# Designing a minibinder against CheW

CheW is a bacterial adaptor protein that couples chemoreceptors to the kinase CheA. The binding site is a largely hydrophobic patch of strands and loops, with charged residues around its rim.

Target sequence: MTDQTPKEQEAAPAAGMEETAAESVHDRMTEVMGFKLGEEEYAIDIMRIKEITPFFELTPIPRAPSYILGILSLRGNIVPIFDIKKKMGLPLTEITGKTRIIVLKNDDEQVGVLVDAITSAAQIPEKSIEPPPPMIKGLEAEYITGIGQYRGRMMIIMNIDEIIKME

Starting binder, 72 residues: PKTEEVKEFIDELYEVLDELRENGSKEEVKKKLQEIMDGFLINFTDDEEKRKAFKGFLVFMLKLLLNEADKQ

Here is the predicted structure of the unmutated complex.
């Protein structure tokens, strides 16, 4: 008799210590914001985003590494802006009316990253996120959290902390 | 402060770095840079939130300067 009797109960330690089964509605989903760097679509965890602003002229930082584009005054706060294409070794593109700055949530250090365009917010099932291959599109795996699919489009999910790390 | 004021301040930090790395230890360079940053911050008398945000930027700058000092 198939006894898929689920009478197997692990002797869980203490009932009072059970993880809340407050079943929030979920398949486990990762919410991301999609954006373009050149021809490819990338994404980062939307919870890491403080705000997204249009591009505005930057003030250069003298002698900074080439991946630091400059600083911007955002409501009186000085925010350094990263050219993540340079950091990741991707081809550079021109500034256009679609260019945006994604300002990241980063405790006491506000940092912005320059992107070629915002595409869309997306919810991607965590189970469908594939681990990064050793290299994809010339990118090192350390910059990538995973590969997601959204509406038939591939999104390269970035490890943003590794990308904004100064070396 | 305006971004141009910050740029001029950053230029000063790099001049100090260049002078000290010839004759100073890494710790002496770090201490002197921090003193200069603290002095600028004291003259930055705006509200507390802006002061905190600027401290965050100074931490970023200190990392940048110290990385420069570590590289030939």
């Amino acid at each position: 008799m198939t006894d898929q009797t689920p009478k197997e109960q692990e002797a869980a330690p203490a009932a009072g210590m059970e993880e809340t089964a407050a079943e929030s509605v979920h398949d486990r989903m990762t919410e991301v914001m999609g954006f373009k760097l050149g021809e490819e679509e990338y994404a980062i965890d939307i919870m890491r985003i403080k705000e997204i602003t249009p591009f505005f002229e930057l003030t250069p930082i003298p002698r900074a590494p080439s991946y630091i584009l400059g600083i911007l005054s955002l409501r009186g706060n000085i925010v350094p802006i990263f050219d993540i294409k340079k950091k990741m070794g991707l081809p550079l593109t021109e500034i256009t009316g679609k260019t945006r700055i994604i300002v990241l949530k980063n405790d006491d250090e506000q940092v912005g990253v320059l992107v070629d365009a915002i595409t869309s917010a997306a919810q991607i099932p965590e189970k469908s996120i594939e681990p990064p291959p050793p290299m994809i599109k010339g990118l090192e795996a350390e910059y990538i959290t995973g590969i997601g699919q959204y509406r038939g489009r591939m999104m390269i999910i970035m490890n943003i902390d590794e990308i904004i790390k100064m070396e | 402060p305006k971004t141009e004021e910050v740029k001029e301040f950053i230029d000063e930090l790099y001049e100090v770095l260049d002078e000290l790395r010839e004759n100073g230890s890494k710790e002496e360079v770090k201490k002197k840079l921090q003193e200069i940053m603290d002095g600028f911050l004291i003259n930055f008398t705006d509200d507390e939130e802006k002061r905190k945000a600027f401290k965050g930027f100074l931490v970023f700058m200190l990392k940048l300067l110290l990385n420069e000092a570590d590289k030939q």

The binder lays helices 1 and 3 across the target's I61, P62, I71, I78 and P80, with the target's R63 and E109 at the edges. All structures here are computed, and so is every verdict on whether binding rises, falls or holds; nothing is measured. Each mutant is built on the current lead, the best design so far, and compared with it.

## The hydrophobic patch

Adding I10E and F54Y to the binder is expected to make binding much weaker. The model finds no reliable way to seat this mutant. The binder's I10 normally rests on the target's I61 and P62, and its F54 on the target's I78. Burying a carboxylate or a hydroxyl there is probably costly, though their effects cannot be separated.

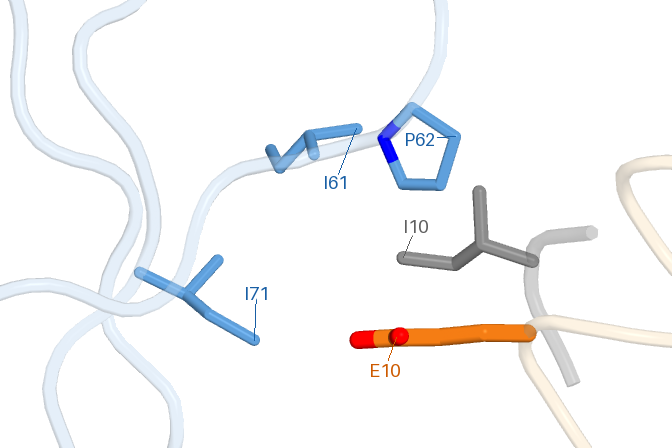
I10E, overlaid on the earlier design's pose near the target's I61, P62 and I71, with the old side chain gray, the new one orange and target residues blue. Dashes in these pictures mark polar contacts in a single prediction; the text goes by what most predictions agree on, which may be fewer bonds.

Next is F60W, which is predicted to bind more tightly than the current lead. Like the phenylalanine, the tryptophan touches the target's I61, I68, P80, F82 and M166. Its larger ring may fill this hydrophobic surface more completely, enough to outweigh a lost salt bridge between the binder's E68 and the target's R63. F60W is carried forward.

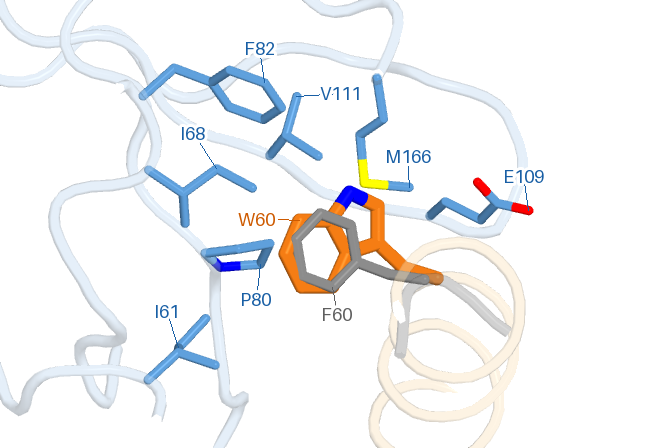
F60W among the target's I61, I68, P80, F82, E109, V111 and M166.

The complex bearing I10F and K63L is modelled as far looser than the current lead's. No dependable pose emerges. A rigid ring may not fit where the binder's I10 meets the target's I61 and P62, and leucine cannot replace the salt bridge from the binder's K63 to the target's E109. Either could be responsible.

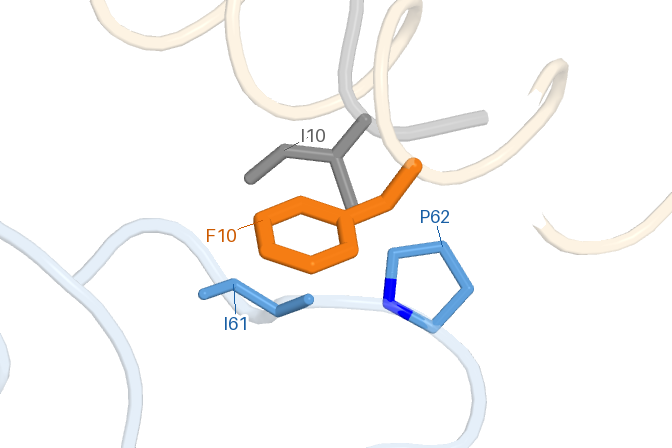
I10F beside the target's I61 and P62.

## The polar rim and its neighbours

Binding with K7Q and N67V is predicted to improve. The binder's Q7 keeps the lysine's contacts with the target's T59 and P62 and adds a hydrogen bond to the backbone of the target's P60. The binder's V67 trades a hydrogen bond to the target's E167 backbone for packing against that residue and M166. Either may help, and both join the current lead.

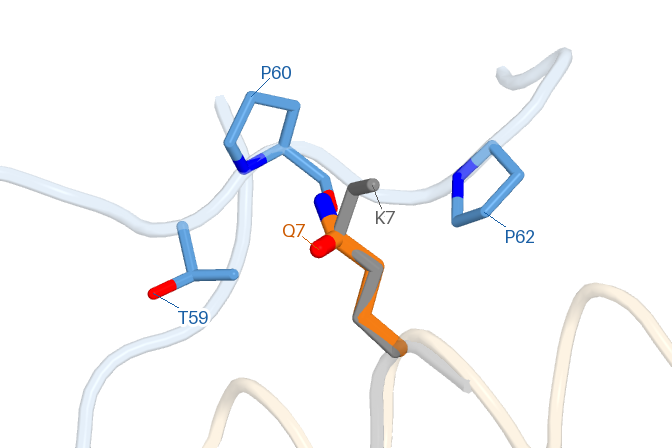
K7Q with the target's T59, P60 and P62.

The D18V mutation is expected to compromise affinity severely. The binder's D18 forms a salt bridge with the target's R63, whereas valine makes no lasting contact. Because this mutation comes alone, it is good evidence that the charge pair matters.

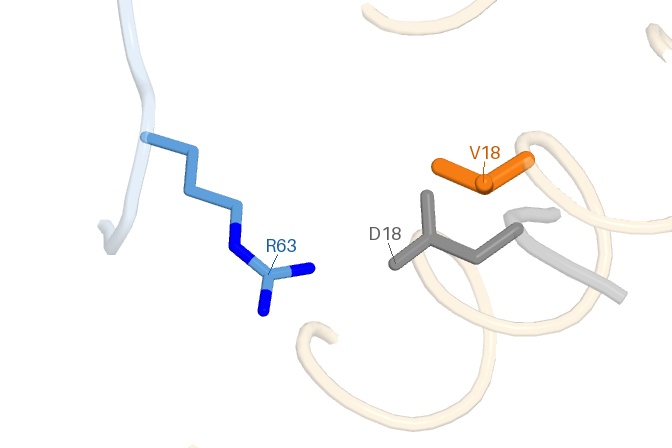
D18V near the target's R63.

As I read the prediction, F54Y with M61S is a large loss for binding. The mutant has no trustworthy placement. Serine removes most of the binder side chain that covers the target's I61, while tyrosine again brings a hydroxyl toward the target's I78. Both plausibly erode hydrophobic packing.

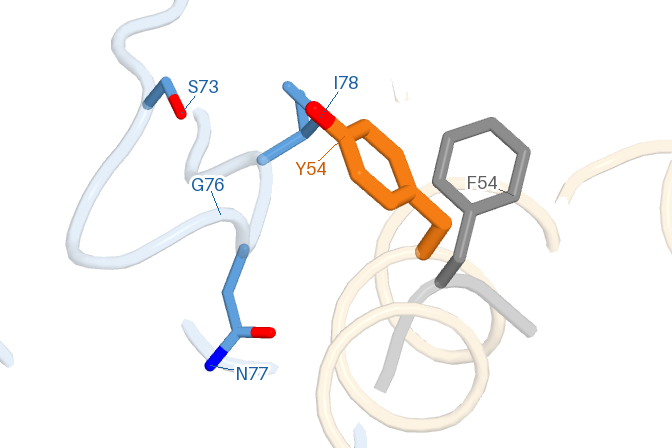
F54Y, overlaid on the earlier design's pose near the target's S73, G76, N77 and I78.

Adding Y14K and K52H is predicted to weaken binding greatly. Here too the binder cannot be placed with confidence. Its Y14 lies against the target's R63, so lysine would swap an aromatic partner for a repelling charge. Its K52 only grazes the target's D108, making Y14K the likelier culprit, though that is unproven.

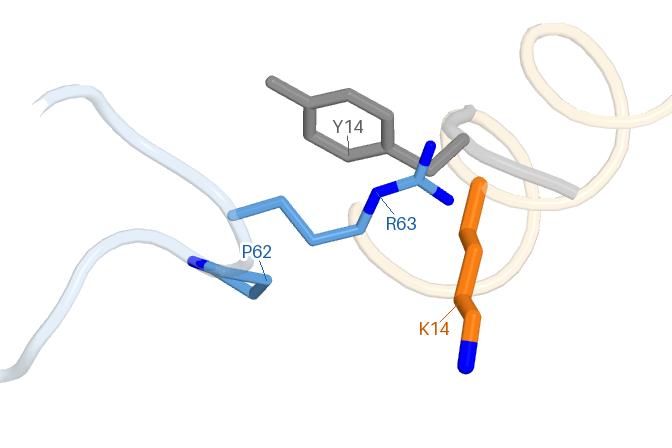
Y14K, overlaid on the earlier design's pose near the target's P62 and R63.

## Along helix 3 and the start of helix 1

The mutant with D18E, A53K and L64W is expected to bind far more loosely than the current lead. The binder's E18, though still acidic, loses the salt bridge to the target's R63. Its K53 gains a hydrogen bond to the target's R75 backbone. Its W64 gains contacts with the target's I61, R63 and A64 but leaves I68, while its W60 loses the target's F82. The bulky new ring may be disturbing the central packing.

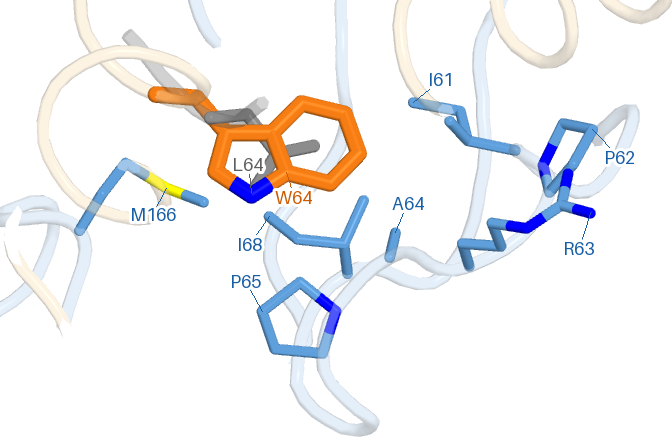
L64W with the target's I61, R63, A64, P65, I68 and M166.

The complex with A53V and L64V is computed to be much looser. Its pose is too uncertain to interpret. In the current lead, the binder's A53 touches the target's N77, and its L64 reaches the target's P65, I68 and M166. Valine may be too short at 64, and its branching suits a helix poorly at either position.

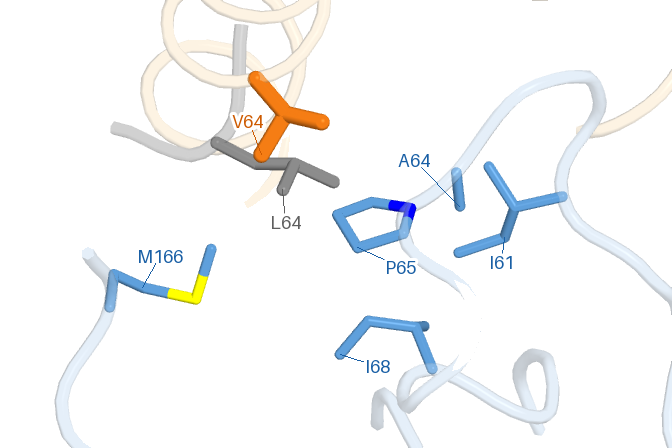
L64V near the target's I61, A64, P65, I68 and M166.

Binding with Q7F and W60I is predicted to worsen sharply. No convincing complex forms in the model. Phenylalanine cannot make the side-chain hydrogen bond of the binder's Q7, and isoleucine probably cannot span the surface under its W60, which stretches from the target's I61 to F82 and E109.

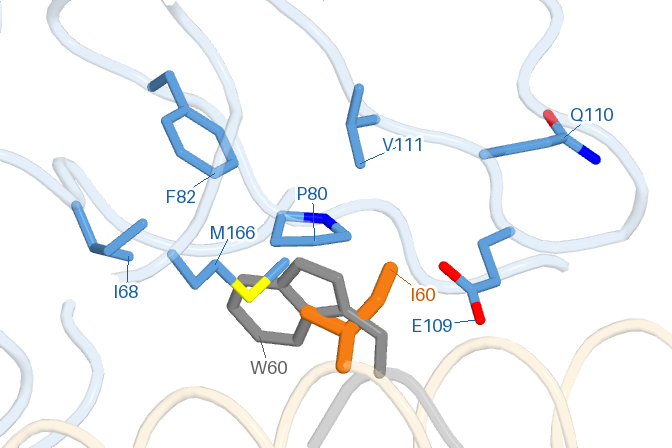
W60I near the target's I68, P80, F82, E109, V111 and M166.

Together, T3M, E22D and L62D are expected to compromise affinity. The binder's M3 keeps the target's T59 and I71 but loses the hydrogen bond to T59 and contact with L72 and S73. Binder positions 22 and 62 make no persistent target contact before or after. Still, aspartate in place of leucine could unsettle helix 3, whose M61 loses the target's I61.

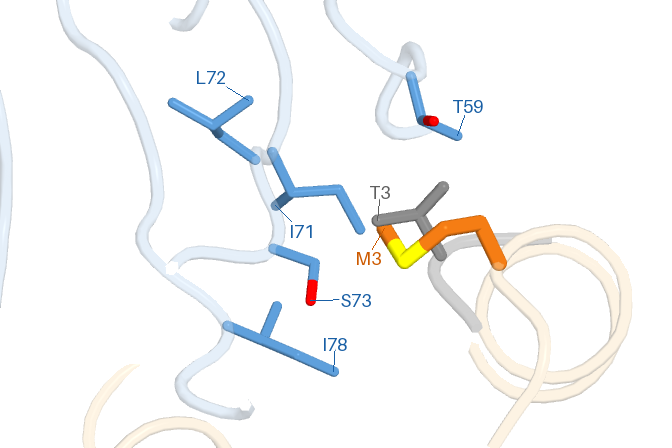
T3M with the target's T59, I71, L72, S73 and I78.

To my eye, V6A with L64Y is a major predicted loss. The model cannot settle on a pose. Alanine shortens the binder's reach toward the target's I71 and I78, and tyrosine may crowd the space by the target's P65. Larger and smaller replacements for the binder's L64 have now fared badly, though always alongside other mutations.

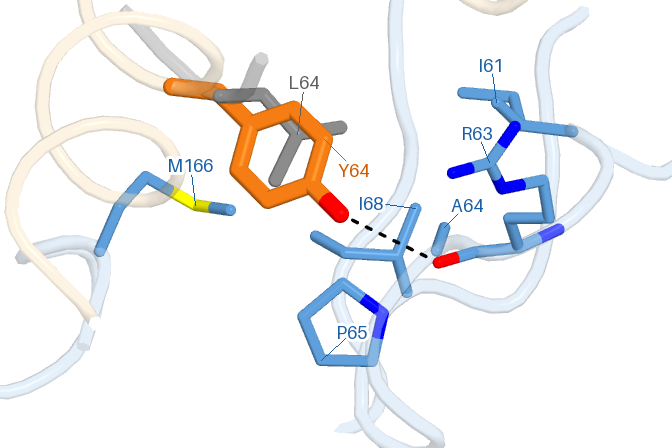
L64Y near the target's I61, R63, A64, P65, I68 and M166.

Adding E68R is expected to make binding weaker. The binder's residue 68 touches the target's P65 either way, and its K71 even gains contact with the target's E167, so the contacts do not explain the loss. Reversing the charge near the target's R63 is a possible cause.

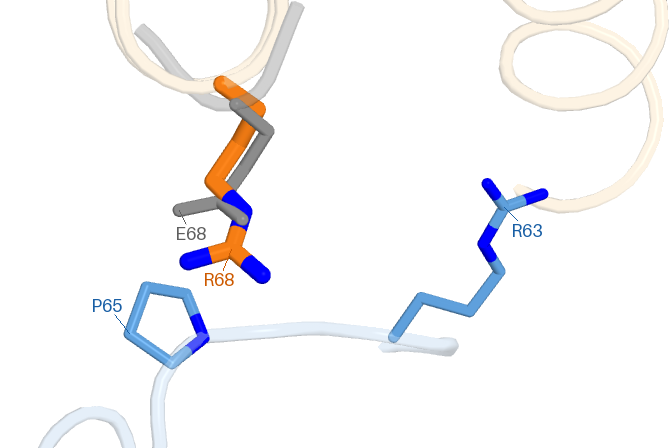
E68R near the target's R63 and P65.

## Around the target's R63 and E109

Next comes Y14H with K52S and K63R, predicted to be far looser than the current lead. The binder's H14 keeps the target's R63 and adds packing and a backbone hydrogen bond with P62. The binder's R63 preserves the salt bridge to the target's E109, while its S52 and A53 lose touch with the target's D108 and N77, respectively. These modest shifts do not readily explain so large a drop.

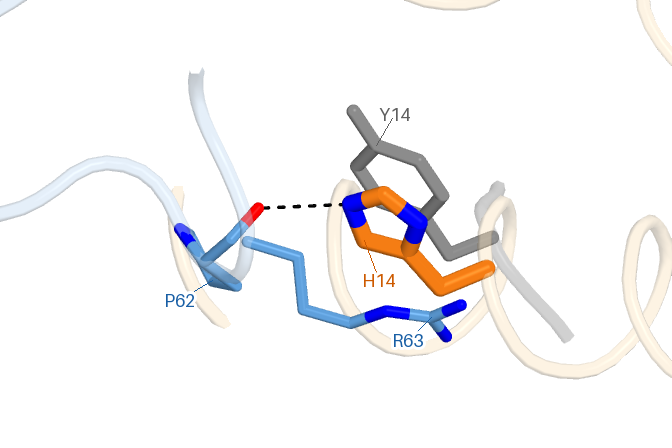
Y14H with the target's P62 and R63.

The complex bearing Q7E, R21H and F54L is modelled as looser. The binder's E7 retains the target's T59 but loses P62 and the P60 backbone hydrogen bond, as expected when a donor amide becomes a carboxylate. The binder's L54 no longer holds the target's I78. R21H removes a positive charge near the target's R63, but any benefit seems outweighed.

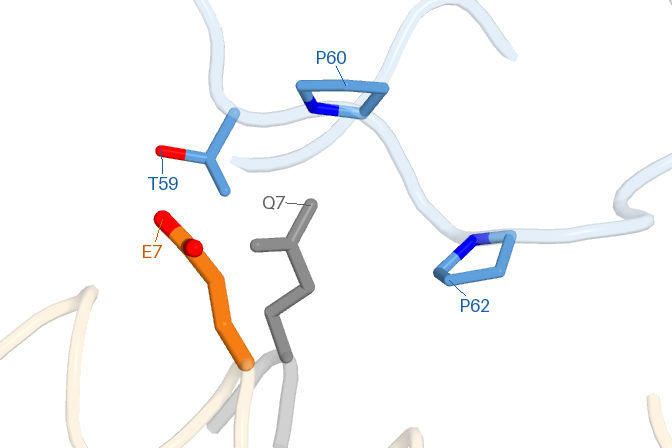
Q7E near the target's T59, P60 and P62.

Binding with I36V and K63R is predicted to hold. Binder position 36, in helix 2, has no regular target contact. Arginine at binder position 63 keeps the salt bridge to the target's E109 and also touches M166, suggesting that either long cation serves. The current lead is unchanged.

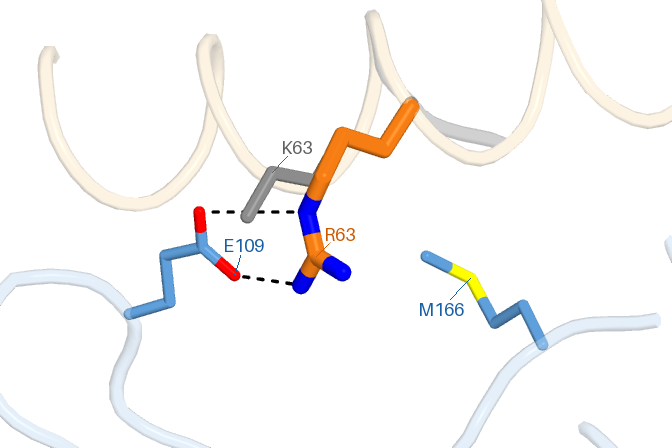
K63R with the target's E109 and M166.

The Y14H mutation alone is expected to compromise affinity severely. Histidine again contacts the target's P62 and R63 and hydrogen-bonds to the P62 backbone, while the binder's T3 and A53 lose the target's L72 and N77. This mutation could account for the earlier triple mutant's drop. Tyrosine's larger ring may simply suit arginine better; an extra hydrogen bond is no guarantee of a gain.

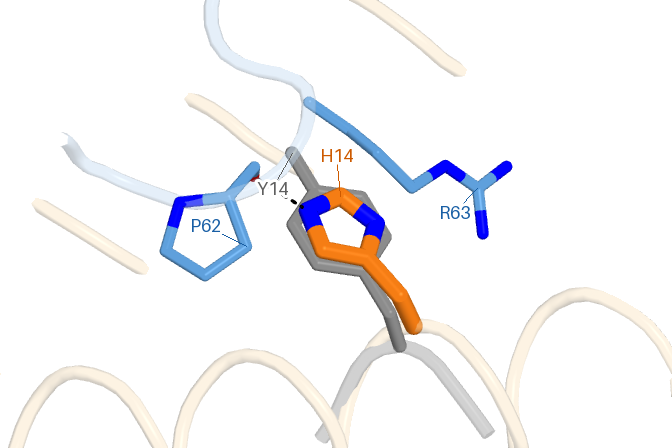
Y14H on its own, beside the target's P62 and R63.

## The strands and the acidic loop

As I read it, T3M with A53K is a predicted gain for binding. The binder's M3 gives up the hydrogen bond to the target's T59 but lies against T59, I71 and L72. Its K53 keeps the target's N77, adds G76 and hydrogen-bonds to the R75 backbone. Both mutations appeared earlier in mutants predicted to be weaker, where their companions may have been at fault. Both are carried forward.

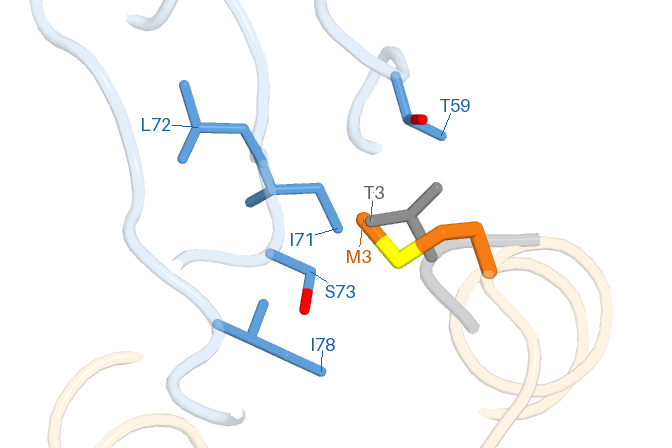
T3M against the target's T59, I71, L72, S73 and I78.

Adding D11N, F54M and V59K is expected to make binding tighter. The binder's N11 and M54 preserve contact with the target's P62 and I78, respectively. Where valine merely touches the target's E109, the binder's K59 forms salt bridges with both D108 and E109. That is the most visible change, although it is not tested alone. All three mutations are kept.

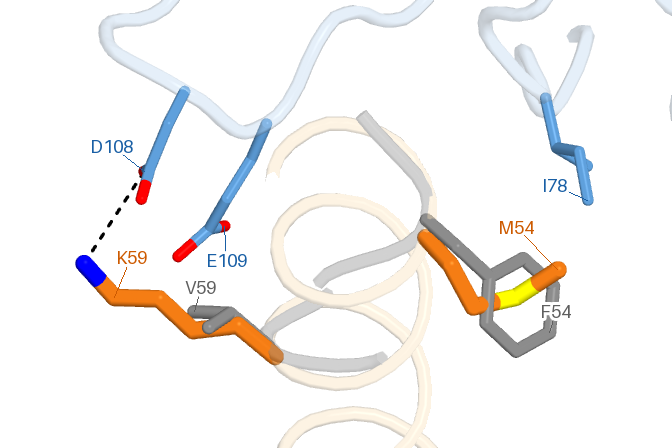
V59K and F54M with the target's I78, D108 and E109.

## What CheW asks of a binder

The best design overall carries T3M, K7Q, D11N, A53K, F54M, V59K, F60W and N67V. It has a confidently modelled interface and is predicted to bind far better than the starting binder.

Final sequence: PKMEEVQEFINELYEVLDELRENGSKEEVKKKLQEIMDGFLINFTDDEEKRKKMKGFLKWMLKLLLVEADKQ

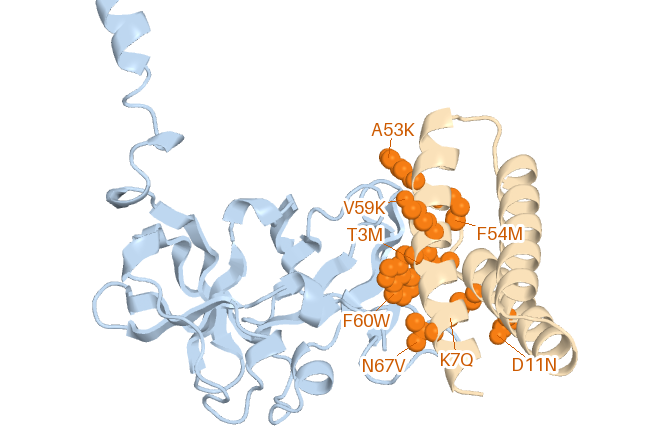
The whole final complex, with the target pale blue, the binder pale orange and side chains that differ from the start as orange spheres.

The predictions favor a hydrophobic centre built around the binder's W60, which covers the target's I61, I68, P80, F82, V111 and M166. Around it, the binder's V6, I10, F57, M61 and L64 supply nonpolar packing, with methionine or phenylalanine at 54 against the target's I78. Mutants that resize these side chains or make them polar mostly fare badly, though usually with several mutations at once.

At the rim, the predictions favor tyrosine at binder position 14 and aspartate at 18, both facing the target's R63, and positive charges at 59 and 63 facing the target's acidic D108–E109 loop. The binder's Q7 and K53 donate hydrogen bonds to exposed target backbone, and its M3 and V67 pack at the margins, each supported only in combination. The clearest things to avoid, each predicted to weaken binding on its own, are histidine at binder position 14, valine at 18 and arginine at 68.